# Interface chemistry of an antibody Fv against glycine cleavage system H protein

The starting design was an antibody Fv modelled across the strands, loops and neighbouring helix of glycine cleavage system H protein from Alphaproteobacteria. All structures were computed, and every outcome reflected a prediction about the interface, not a measured affinity.

Target sequence: MSIVRFNDNHQWVRLDGSEAVVGITDYAQTQLGEIVHVDLPQVGKRVEQAREVAAIESVKVANELLAPLSGEVTGVNTALNDDPAKINGDPMGKGWLFKLRLADAKEFDALLDEEAYKRFVNALGTTNL

Starting design: VH: EVQLQESGPGLVKPSETLSLTCTVSGDSVTKNYVNWIRQPPGRALEWMGYIHYNGNTNYSLSLRSRITISRDTSKNQYSLRLSSVTAADTAMYYCALRPIFSLKKIYWGQGTTVTVSS VL: DIVLTQSPSSLSASVGDRVTITCRASESLKILGNNYLHWFQQKPGKAPKLLIYLASKLQSGVPSRFSGSGSGTDFTLTISSLQPEDFATYYCQQDWEFKMTFGQGTKLEIK

The predicted pose of the binder on its target:
């Protein structure tokens, strides 16, 4: 059974055993607008939590993506190279970005569960005219 | 380290076309966009337009009918053409390169002065 | 297009003074908690130098007396204690749709 958690950078992480799949939330893709390019990490790259790992370019802005968790990149969604708009259409499914083998399970346990993330996003709406 | 240098004629006659080149050297060009910015003497910086690494251009509304920005990636060169110039186009002209995914990095040329005069 | 309006247009101050410069955008520059507004310093005859990016983040090599604040449409650059080398013109600049548009500038002069 997989577990999904979130961070305050609007990324989701689905953990299934030792493999974490990472993407951006529906809130994030909505705010960014049409995604036109992604810069995905190399498979085998070791990353530390909060360090740059990927990037997304939309029609509005470019956005660096920080690693949500420490680990080693084990896969990337190469379909996004040809069709980055999959992120807009299915951000938590076909729009997944990359996979990590986790280095520290405590980092995952510290992420927001779905209800905490929904409260976080709701609070942004009240301060964001 | 990335370095930019503007070059071109310092004097252009009214009604002619201003043509400048920005040469990029040092570390290789990455995914970026290159901007042209000008500054009339004693006046504010004015963004003129950019060229994106995918080749798409965007120009300021006030200059759109007269400006063309282009690139030659084999030479790491970017060109600015501004047609039908007047004395109001007298300025210091800069090129500036910004990596698409790093907002803390920006590389400026030293600028080149263009005077529009008969 | 987004218009940036700086205030004041010019300012006289003494070494040691605290200075604030404001920038107002005609539309919100905020997306996903980031404000796409930057501050540049320009000295005569020189290209502009980046001081603050994303409204509040200090560029490497820039003294900590510089700080940025604000969100959405209203932004402030603060110099906590002016030094002789800080007399320059300051510009805010926005990145919406990758356009590098600038405010009209604020000239900071020695009193």
């Amino acid at each position: 059974m997989s577990i999904v958690r979130f961070n305050d950078n609007h990324q989701w992480v689905r953990l299934d055993g030792s493999e974490a799949v990472v993407g951006i939330t529906d809130y994030a893709q909505t705010q960014l607008g049409e995604i036109v390019h992604v810069d995905l990490p190399q498979v085998g790259k070791r990353v530390e939590q909060a360090r740059e790992v990927a990037a997304i370019e939309s029609v509005k802005v470019a956005n660096e993506l920080l690693a949500p968790l420490s680990g080693e990149v084990t896969g990337v969604n190469t379909a996004l190279n040809d069709d980055p708009a999959k992120i807009n259409g299915d951000p938590m499914g076909k729009g997944w970005l990359f996979k990590l083998r986790l280095a520290d399970a405590k980092e995952f346990d510290a992420l927001l569960d779905e209800e905490a993330y929904k409260r976080f996003v709701n609070a942004l709406g009240t301060t964001n005219l | 380290e990335v370095q930019l240098q503007e070059s071109g004629p310092g004097l252009v006659k009214p009604s002619e076309t201003l043509s400048l080149t920005c040469t990029v050297s040092g570390d290789s060009v990455t995914k970026n966009y290159v901007n042209w910015i000008r500054q009339p003497p004693g006046r504010a910086l004015e963004w003129m337009g950019y060229i994106h690494y995918n080749g798409n251009t965007n120009y300021s509304l006030s200059l759109r009918s007269r400006i063309t920005i282009s690139r030659d990636t084999s030479k790491n060169q970017y060109s600015l053409r501004l047609s039908s110039v007047t004395a109001a186009d007298t300025a210091m002209y800069y090129c500036a390169l910004r990596p698409i995914f790093s907002l803390k990095k920006i590389y400026w040329g030293q600028g080149t002065t263009v005077t529009v005069s008969s | 297009d987004i218009v940036l309006t700086q205030s004041p247009s010019s300012l006289s101050a003494s070494v040691g003074d605290r200075v604030t410069i404001t920038c107002r955008a005609s539309e919100s520059l905020k997306i996903l908690g980031n404000n796409y507004l930057h501050w540049f310093q320009q000295k005569p005859g020189k290209a502009p130098k980046l001081l603050i990016y994303l409204a509040s983040k200090l560029q490497s090599g820039v003294p900590s007396r510089f700080s940025g604040s604000g969100s959405g449409t209203d932004f402030t650059l603060t110099i906590s204690s002016l030094q002789p080398e800080d007399f320059a013109t300051y510009y805010c600049q926005q990145d919406w749709e990758f356009k590098m548009t600038f405010g009209q500038g604020t000239k900071l002069e020695i009193k």

Binder residues are marked HC (heavy chain) or LC (light chain) and numbered sequentially along each chain. HC Phe101 lay across the target's strands, while HC His52 and HC Tyr53 hydrogen-bonded to target Glu57. The light chain met the target loop containing Lys60 and Val61, and set LC Leu32 against target His10 and the helical residues Tyr27, Ala28, Gln31 and Leu32.

## The helical patch and its surroundings

The first candidate, HC p.Lys31Leu with LC p.Leu32Glu, ranked far worse than the start. HC Leu31 kept the contact with target His37, but LC Glu32 lost those with target Tyr27 and Gln31. A carboxylate was probably costly to desolvate on this partly nonpolar patch.

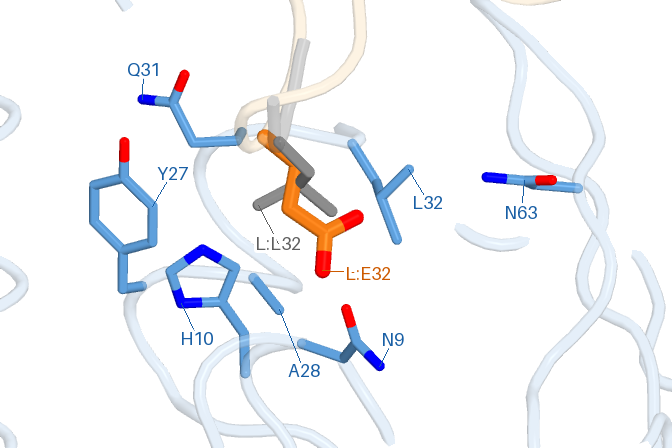
LC p.Leu32Glu is shown near target His10, Tyr27 and Gln31, with the old side chain gray, the new one orange and target residues blue. The close-ups each come from a single predicted structure, whose polar contacts are dashed; the discussion ignores those that don't recur across predictions.

Combining LC p.Leu32Tyr, LC p.Glu97Phe and LC p.Phe98Ile gave a much poorer predicted binder. The original residues had engaged the target's helix and Lys60 loop, but this candidate could not be placed reliably, leaving no new contacts to interpret.

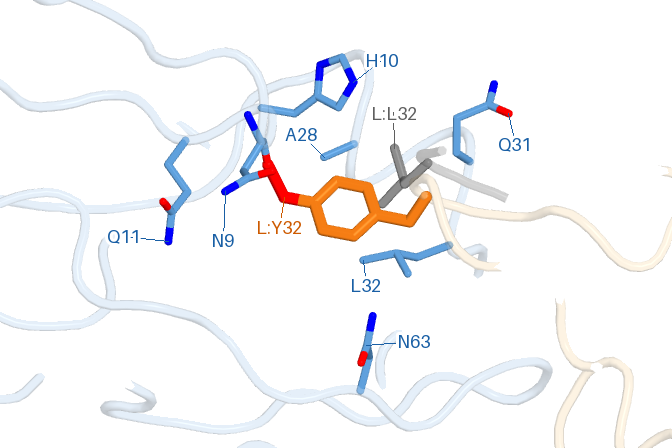
LC p.Leu32Tyr is shown with target His10, Ala28, Gln31 and Leu32.

With HC p.Tyr53Ile and LC p.Lys30Ser, computed binding stayed about level. The tyrosine's hydrogen bond to target Glu57 disappeared, as did the lysine's glancing contact with target Asn128, suggesting that neither was essential.

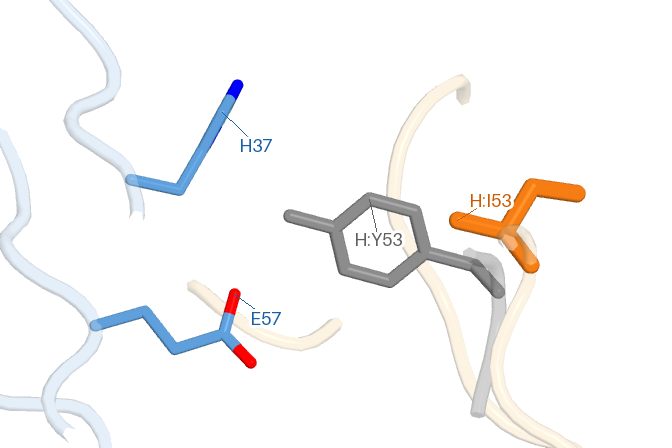
HC p.Tyr53Ile is shown beside target His37 and Glu57.

LC p.Lys30Phe with LC p.Leu32Ile also ranked about the same, so the start remained the running best. LC Phe30 found no stable partner, while LC Ile32 preserved all the leucine's contacts, including target Tyr27. The patch appeared to accept either branched aliphatic side chain.

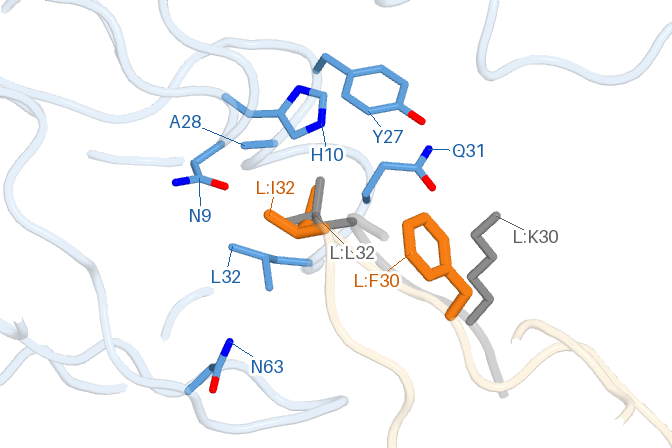
LC p.Leu32Ile and LC p.Lys30Phe are shown with target His10, Tyr27, Ala28 and Leu32.

## The acidic strands and the Lys60 loop

HC p.Lys31Arg and LC p.Trp96Val were together predicted to boost binding, and both were carried forward. The arginine kept the packing against target His37 and added a hydrogen bond to it, plausibly through the reach of its guanidinium group. LC Val96 only grazed target Lys60, where the tryptophan had packed, so that aromatic contact seemed dispensable.

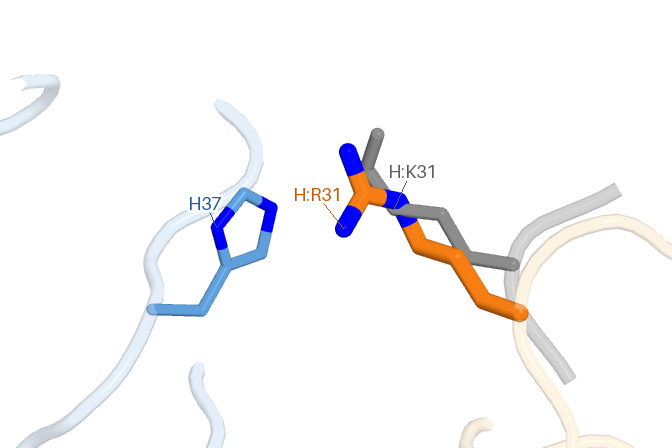
HC p.Lys31Arg is shown beside target His37.

A candidate bearing HC p.Arg31Lys, LC p.Ile31Tyr and LC p.Phe98Glu ranked far below the running best. The Fv adopted a different pose: HC Lys31 left target His37 for a salt bridge with Glu34, LC Tyr31 met target Lys94 and Trp96, and LC Glu98 paired with target Lys86. Replacing both light-chain residues, which had rested against target Val61, may have undermined the original placement.

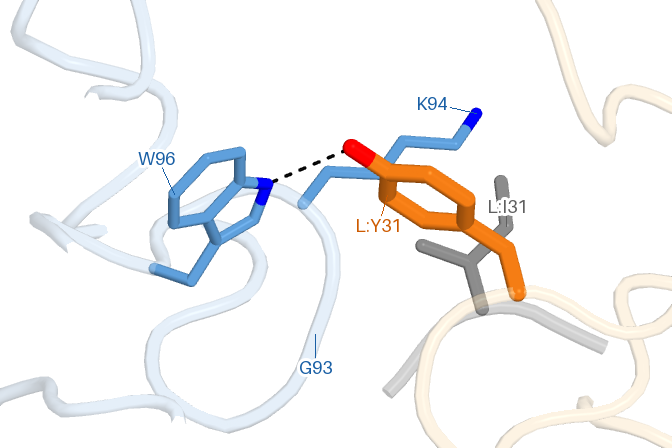
LC p.Ile31Tyr is shown near target Gly93, Lys94 and Trp96, with the old binder superimposed on the new pose.

With HC p.Phe101Val and LC p.Phe98Tyr, computed binding went up, establishing a new running best. LC Tyr98 still packed against the target loop but now hydrogen-bonded to the backbone of Ser58, Val61 and Ala62, which phenylalanine's side chain, lacking a hydroxyl, could not do. The smaller HC Val101 kept target Ala55 and exchanged Ile56, Glu57 and Ala62 for Asn63 and Glu64. HC Arg31 also gained salt bridges to target Asp39 and Glu57, perhaps because the departed ring left room. Either mutation could have supplied the benefit.

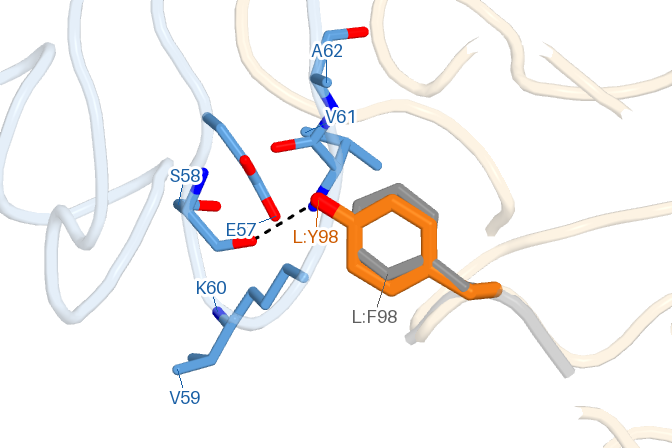
LC p.Phe98Tyr is shown along the target segment from Glu57 to Ala62.

Introducing HC p.Ile100Lys, LC p.Lys30Tyr and LC p.Tyr98Lys was predicted to diminish binding greatly. HC Lys100 traded packing against target Glu57 for a salt bridge with Asp39, and LC position 30 remained unengaged. LC Lys98 paired with target Glu57 but, of the tyrosine's backbone bonds, retained only that to Ser58. HC Arg31 lost its own bridge to Glu57, suggesting that the added charges competed with it.

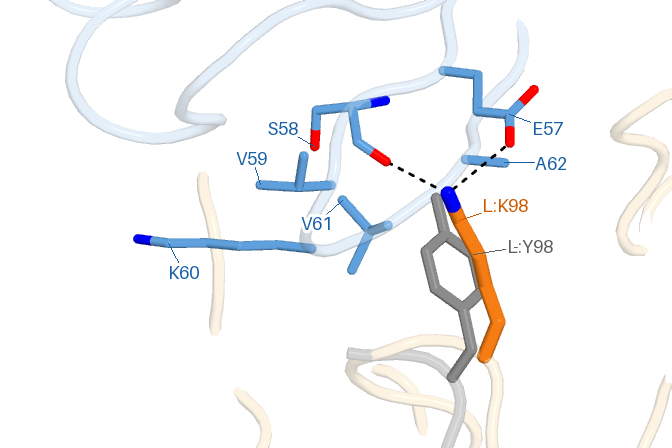
LC p.Tyr98Lys is shown with target Glu57, Ser58, Val61 and Ala62.

## Contacts from the strands to the helix

HC p.His52Asn with LC p.Leu32Met produced a poorer predicted binder. The shorter asparagine lost the histidine's hydrogen bond to target Glu57, and the unbranched methionine stayed on the helical patch but missed target Tyr27. Either loss could have contributed.

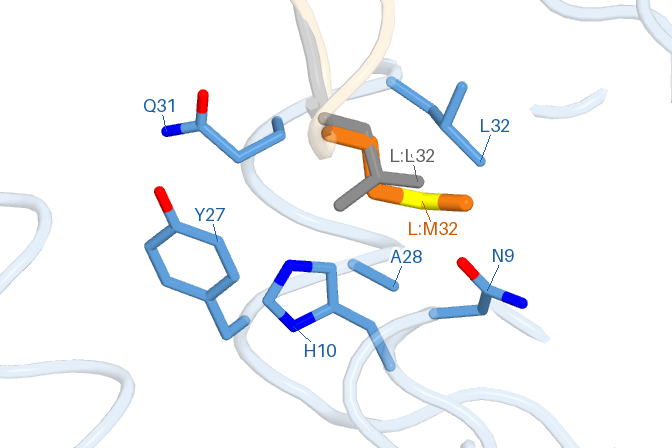
LC p.Leu32Met is shown among target His10, Tyr27, Ala28 and Gln31.

After HC p.Arg31Asn, HC p.Leu103Gln and LC p.Tyr36Ile, computed binding went down sharply. Short, neutral HC Asn31 merely brushed target His37 and could not replace the arginine's salt bridges, probably the main cost. HC Gln103 turned a marginal contact with target Ala62 into a hydrogen bond to its backbone, and LC Ile36 still met target Val61, but these did not compensate.

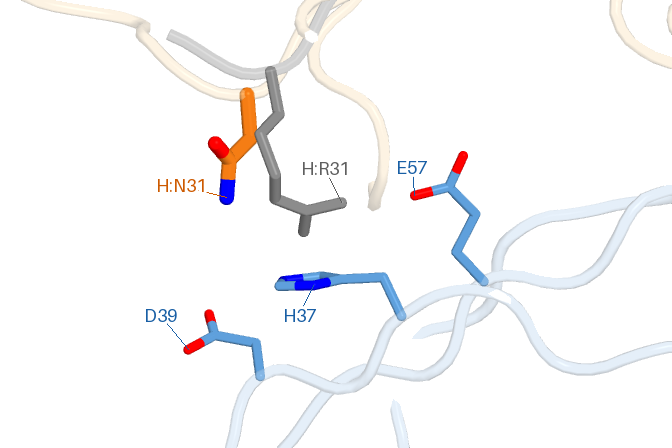
HC p.Arg31Asn is shown with target His37, Asp39 and Glu57.

The pairing of HC p.Ile100Tyr and LC p.Leu32Phe ranked far worse. HC Tyr100 extended its packing beyond target Glu57 to His37 and Asp39, possibly crowding HC Arg31, which lost its bridge to Glu57. LC Phe32, although larger than leucine, lost contact with target Tyr27.

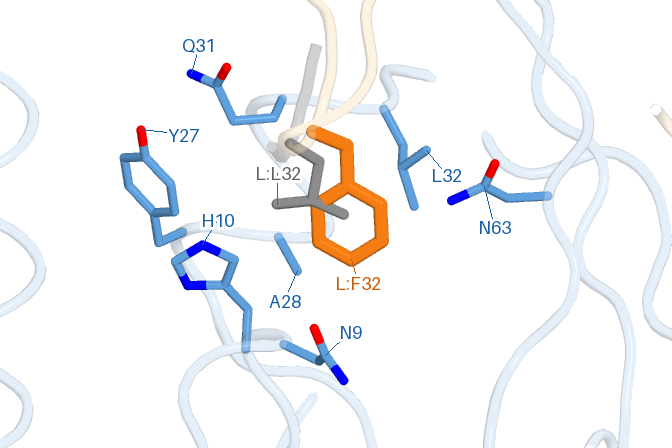
LC p.Leu32Phe is shown near target His10, Tyr27, Gln31 and Leu32.

## CDR-L1 and the target loops

LC p.Ile31Leu together with LC p.Asp95Ile was predicted to diminish binding. LC Leu31 kept target Val61 but exchanged Lys60 for Gln31 and Leu32, while LC position 95 only skimmed target Lys60 before and after. Across the interface, HC Arg31 lost its salt bridges, hinting that the Fv had settled slightly differently.

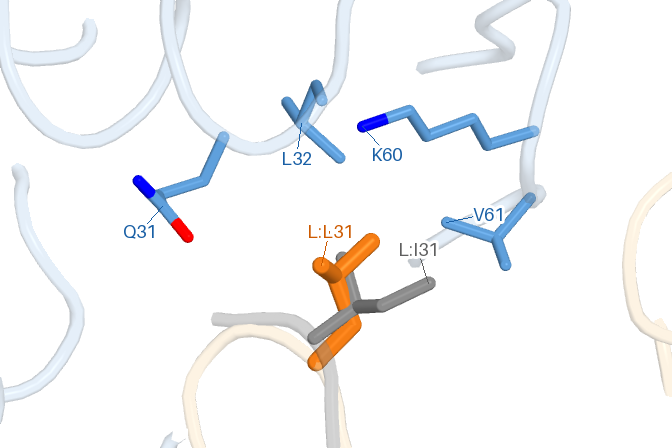
LC p.Ile31Leu is shown with target Gln31, Leu32, Lys60 and Val61.

The candidate combining HC p.Asn58Asp, HC p.Pro99Ala and LC p.Gly33Val ranked better and became the running best. Neither heavy-chain position made a lasting target contact before or after, while LC Val33, unlike the glycine, lightly touched target Asp8, Asn9 and His10. LC Ile31 gained packing against target Leu32, but LC Tyr98 lost its bond to target Ala62. These small changes did not clearly explain the gain.

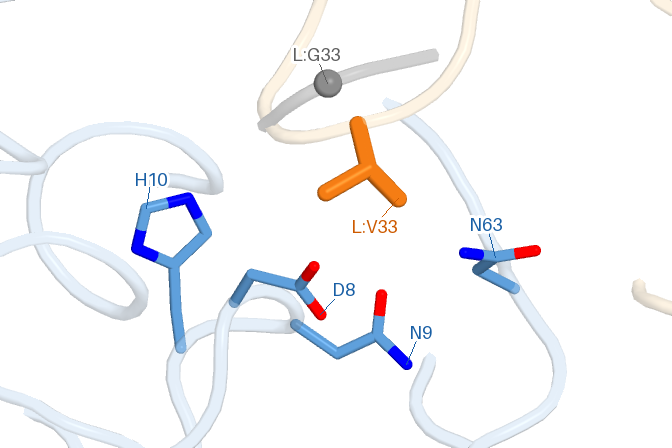
LC p.Gly33Val is shown near target Asp8, Asn9, His10 and Asn63.

With HC p.Val101Ile and LC p.Tyr36Met, computed binding went down. HC Ile101 retained target Ala55 but lost Glu64. LC Met36 still packed against target Val61 but lacked the tyrosine's hydrogen bond to the Ala62 backbone, so the missing hydroxyl may have mattered.

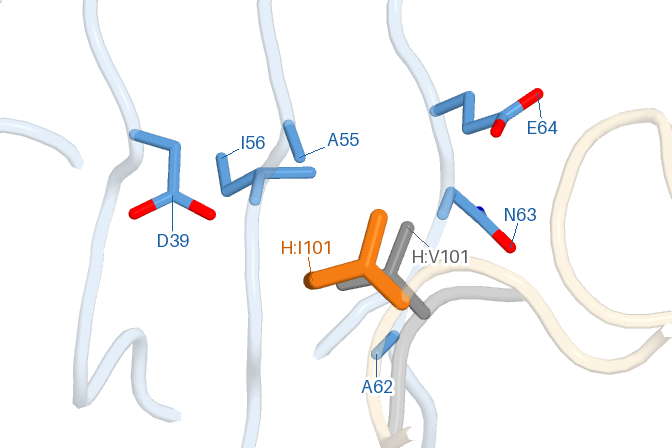
HC p.Val101Ile is shown with target Ala55, Ala62, Asn63 and Glu64.

## The interface as a whole

The best design overall carried HC p.Lys31Arg, p.Asn58Asp, p.Pro99Ala and p.Phe101Val, with LC p.Gly33Val, p.Trp96Val and p.Phe98Tyr. It ranked far better than the start, and its interface was predicted with confidence.

Final design: VH: EVQLQESGPGLVKPSETLSLTCTVSGDSVTRNYVNWIRQPPGRALEWMGYIHYNGNTDYSLSLRSRITISRDTSKNQYSLRLSSVTAADTAMYYCALRAIVSLKKIYWGQGTTVTVSS VL: DIVLTQSPSSLSASVGDRVTITCRASESLKILVNNYLHWFQQKPGKAPKLLIYLASKLQSGVPSRFSGSGSGTDFTLTISSLQPEDFATYYCQQDVEYKMTFGQGTKLEIK

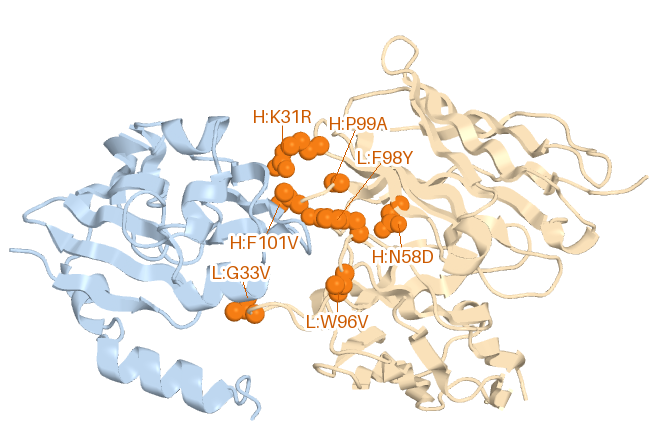
The whole final complex is shown with the target pale blue, the binder pale orange and side chains that differ from the start as orange spheres.

Because mutations always came in groups, preferences at individual positions remained inferences. On the strands, the predictions favored arginine at HC 31, reaching target His37, Asp39 and Glu57. Beside it they favored a hydrogen-bonding histidine at HC 52, isoleucine at HC 100 and a compact valine at HC 101. At the target's Lys60 loop, they favored isoleucine at LC 31 and tyrosines at LC 36 and LC 98, which combined packing with hydrogen bonds to the target backbone, alongside a main-chain bond from LC Glu97. On the helical patch, they favored leucine or isoleucine at LC 32, in contact with target Tyr27.

The predictions disfavored candidates with acidic, aromatic or unbranched residues at LC 32, either charge at LC 98, or lysine or tyrosine at HC 100. New salt bridges and extra packing did not rescue candidates that lost the HC Arg31 bridge to target Glu57.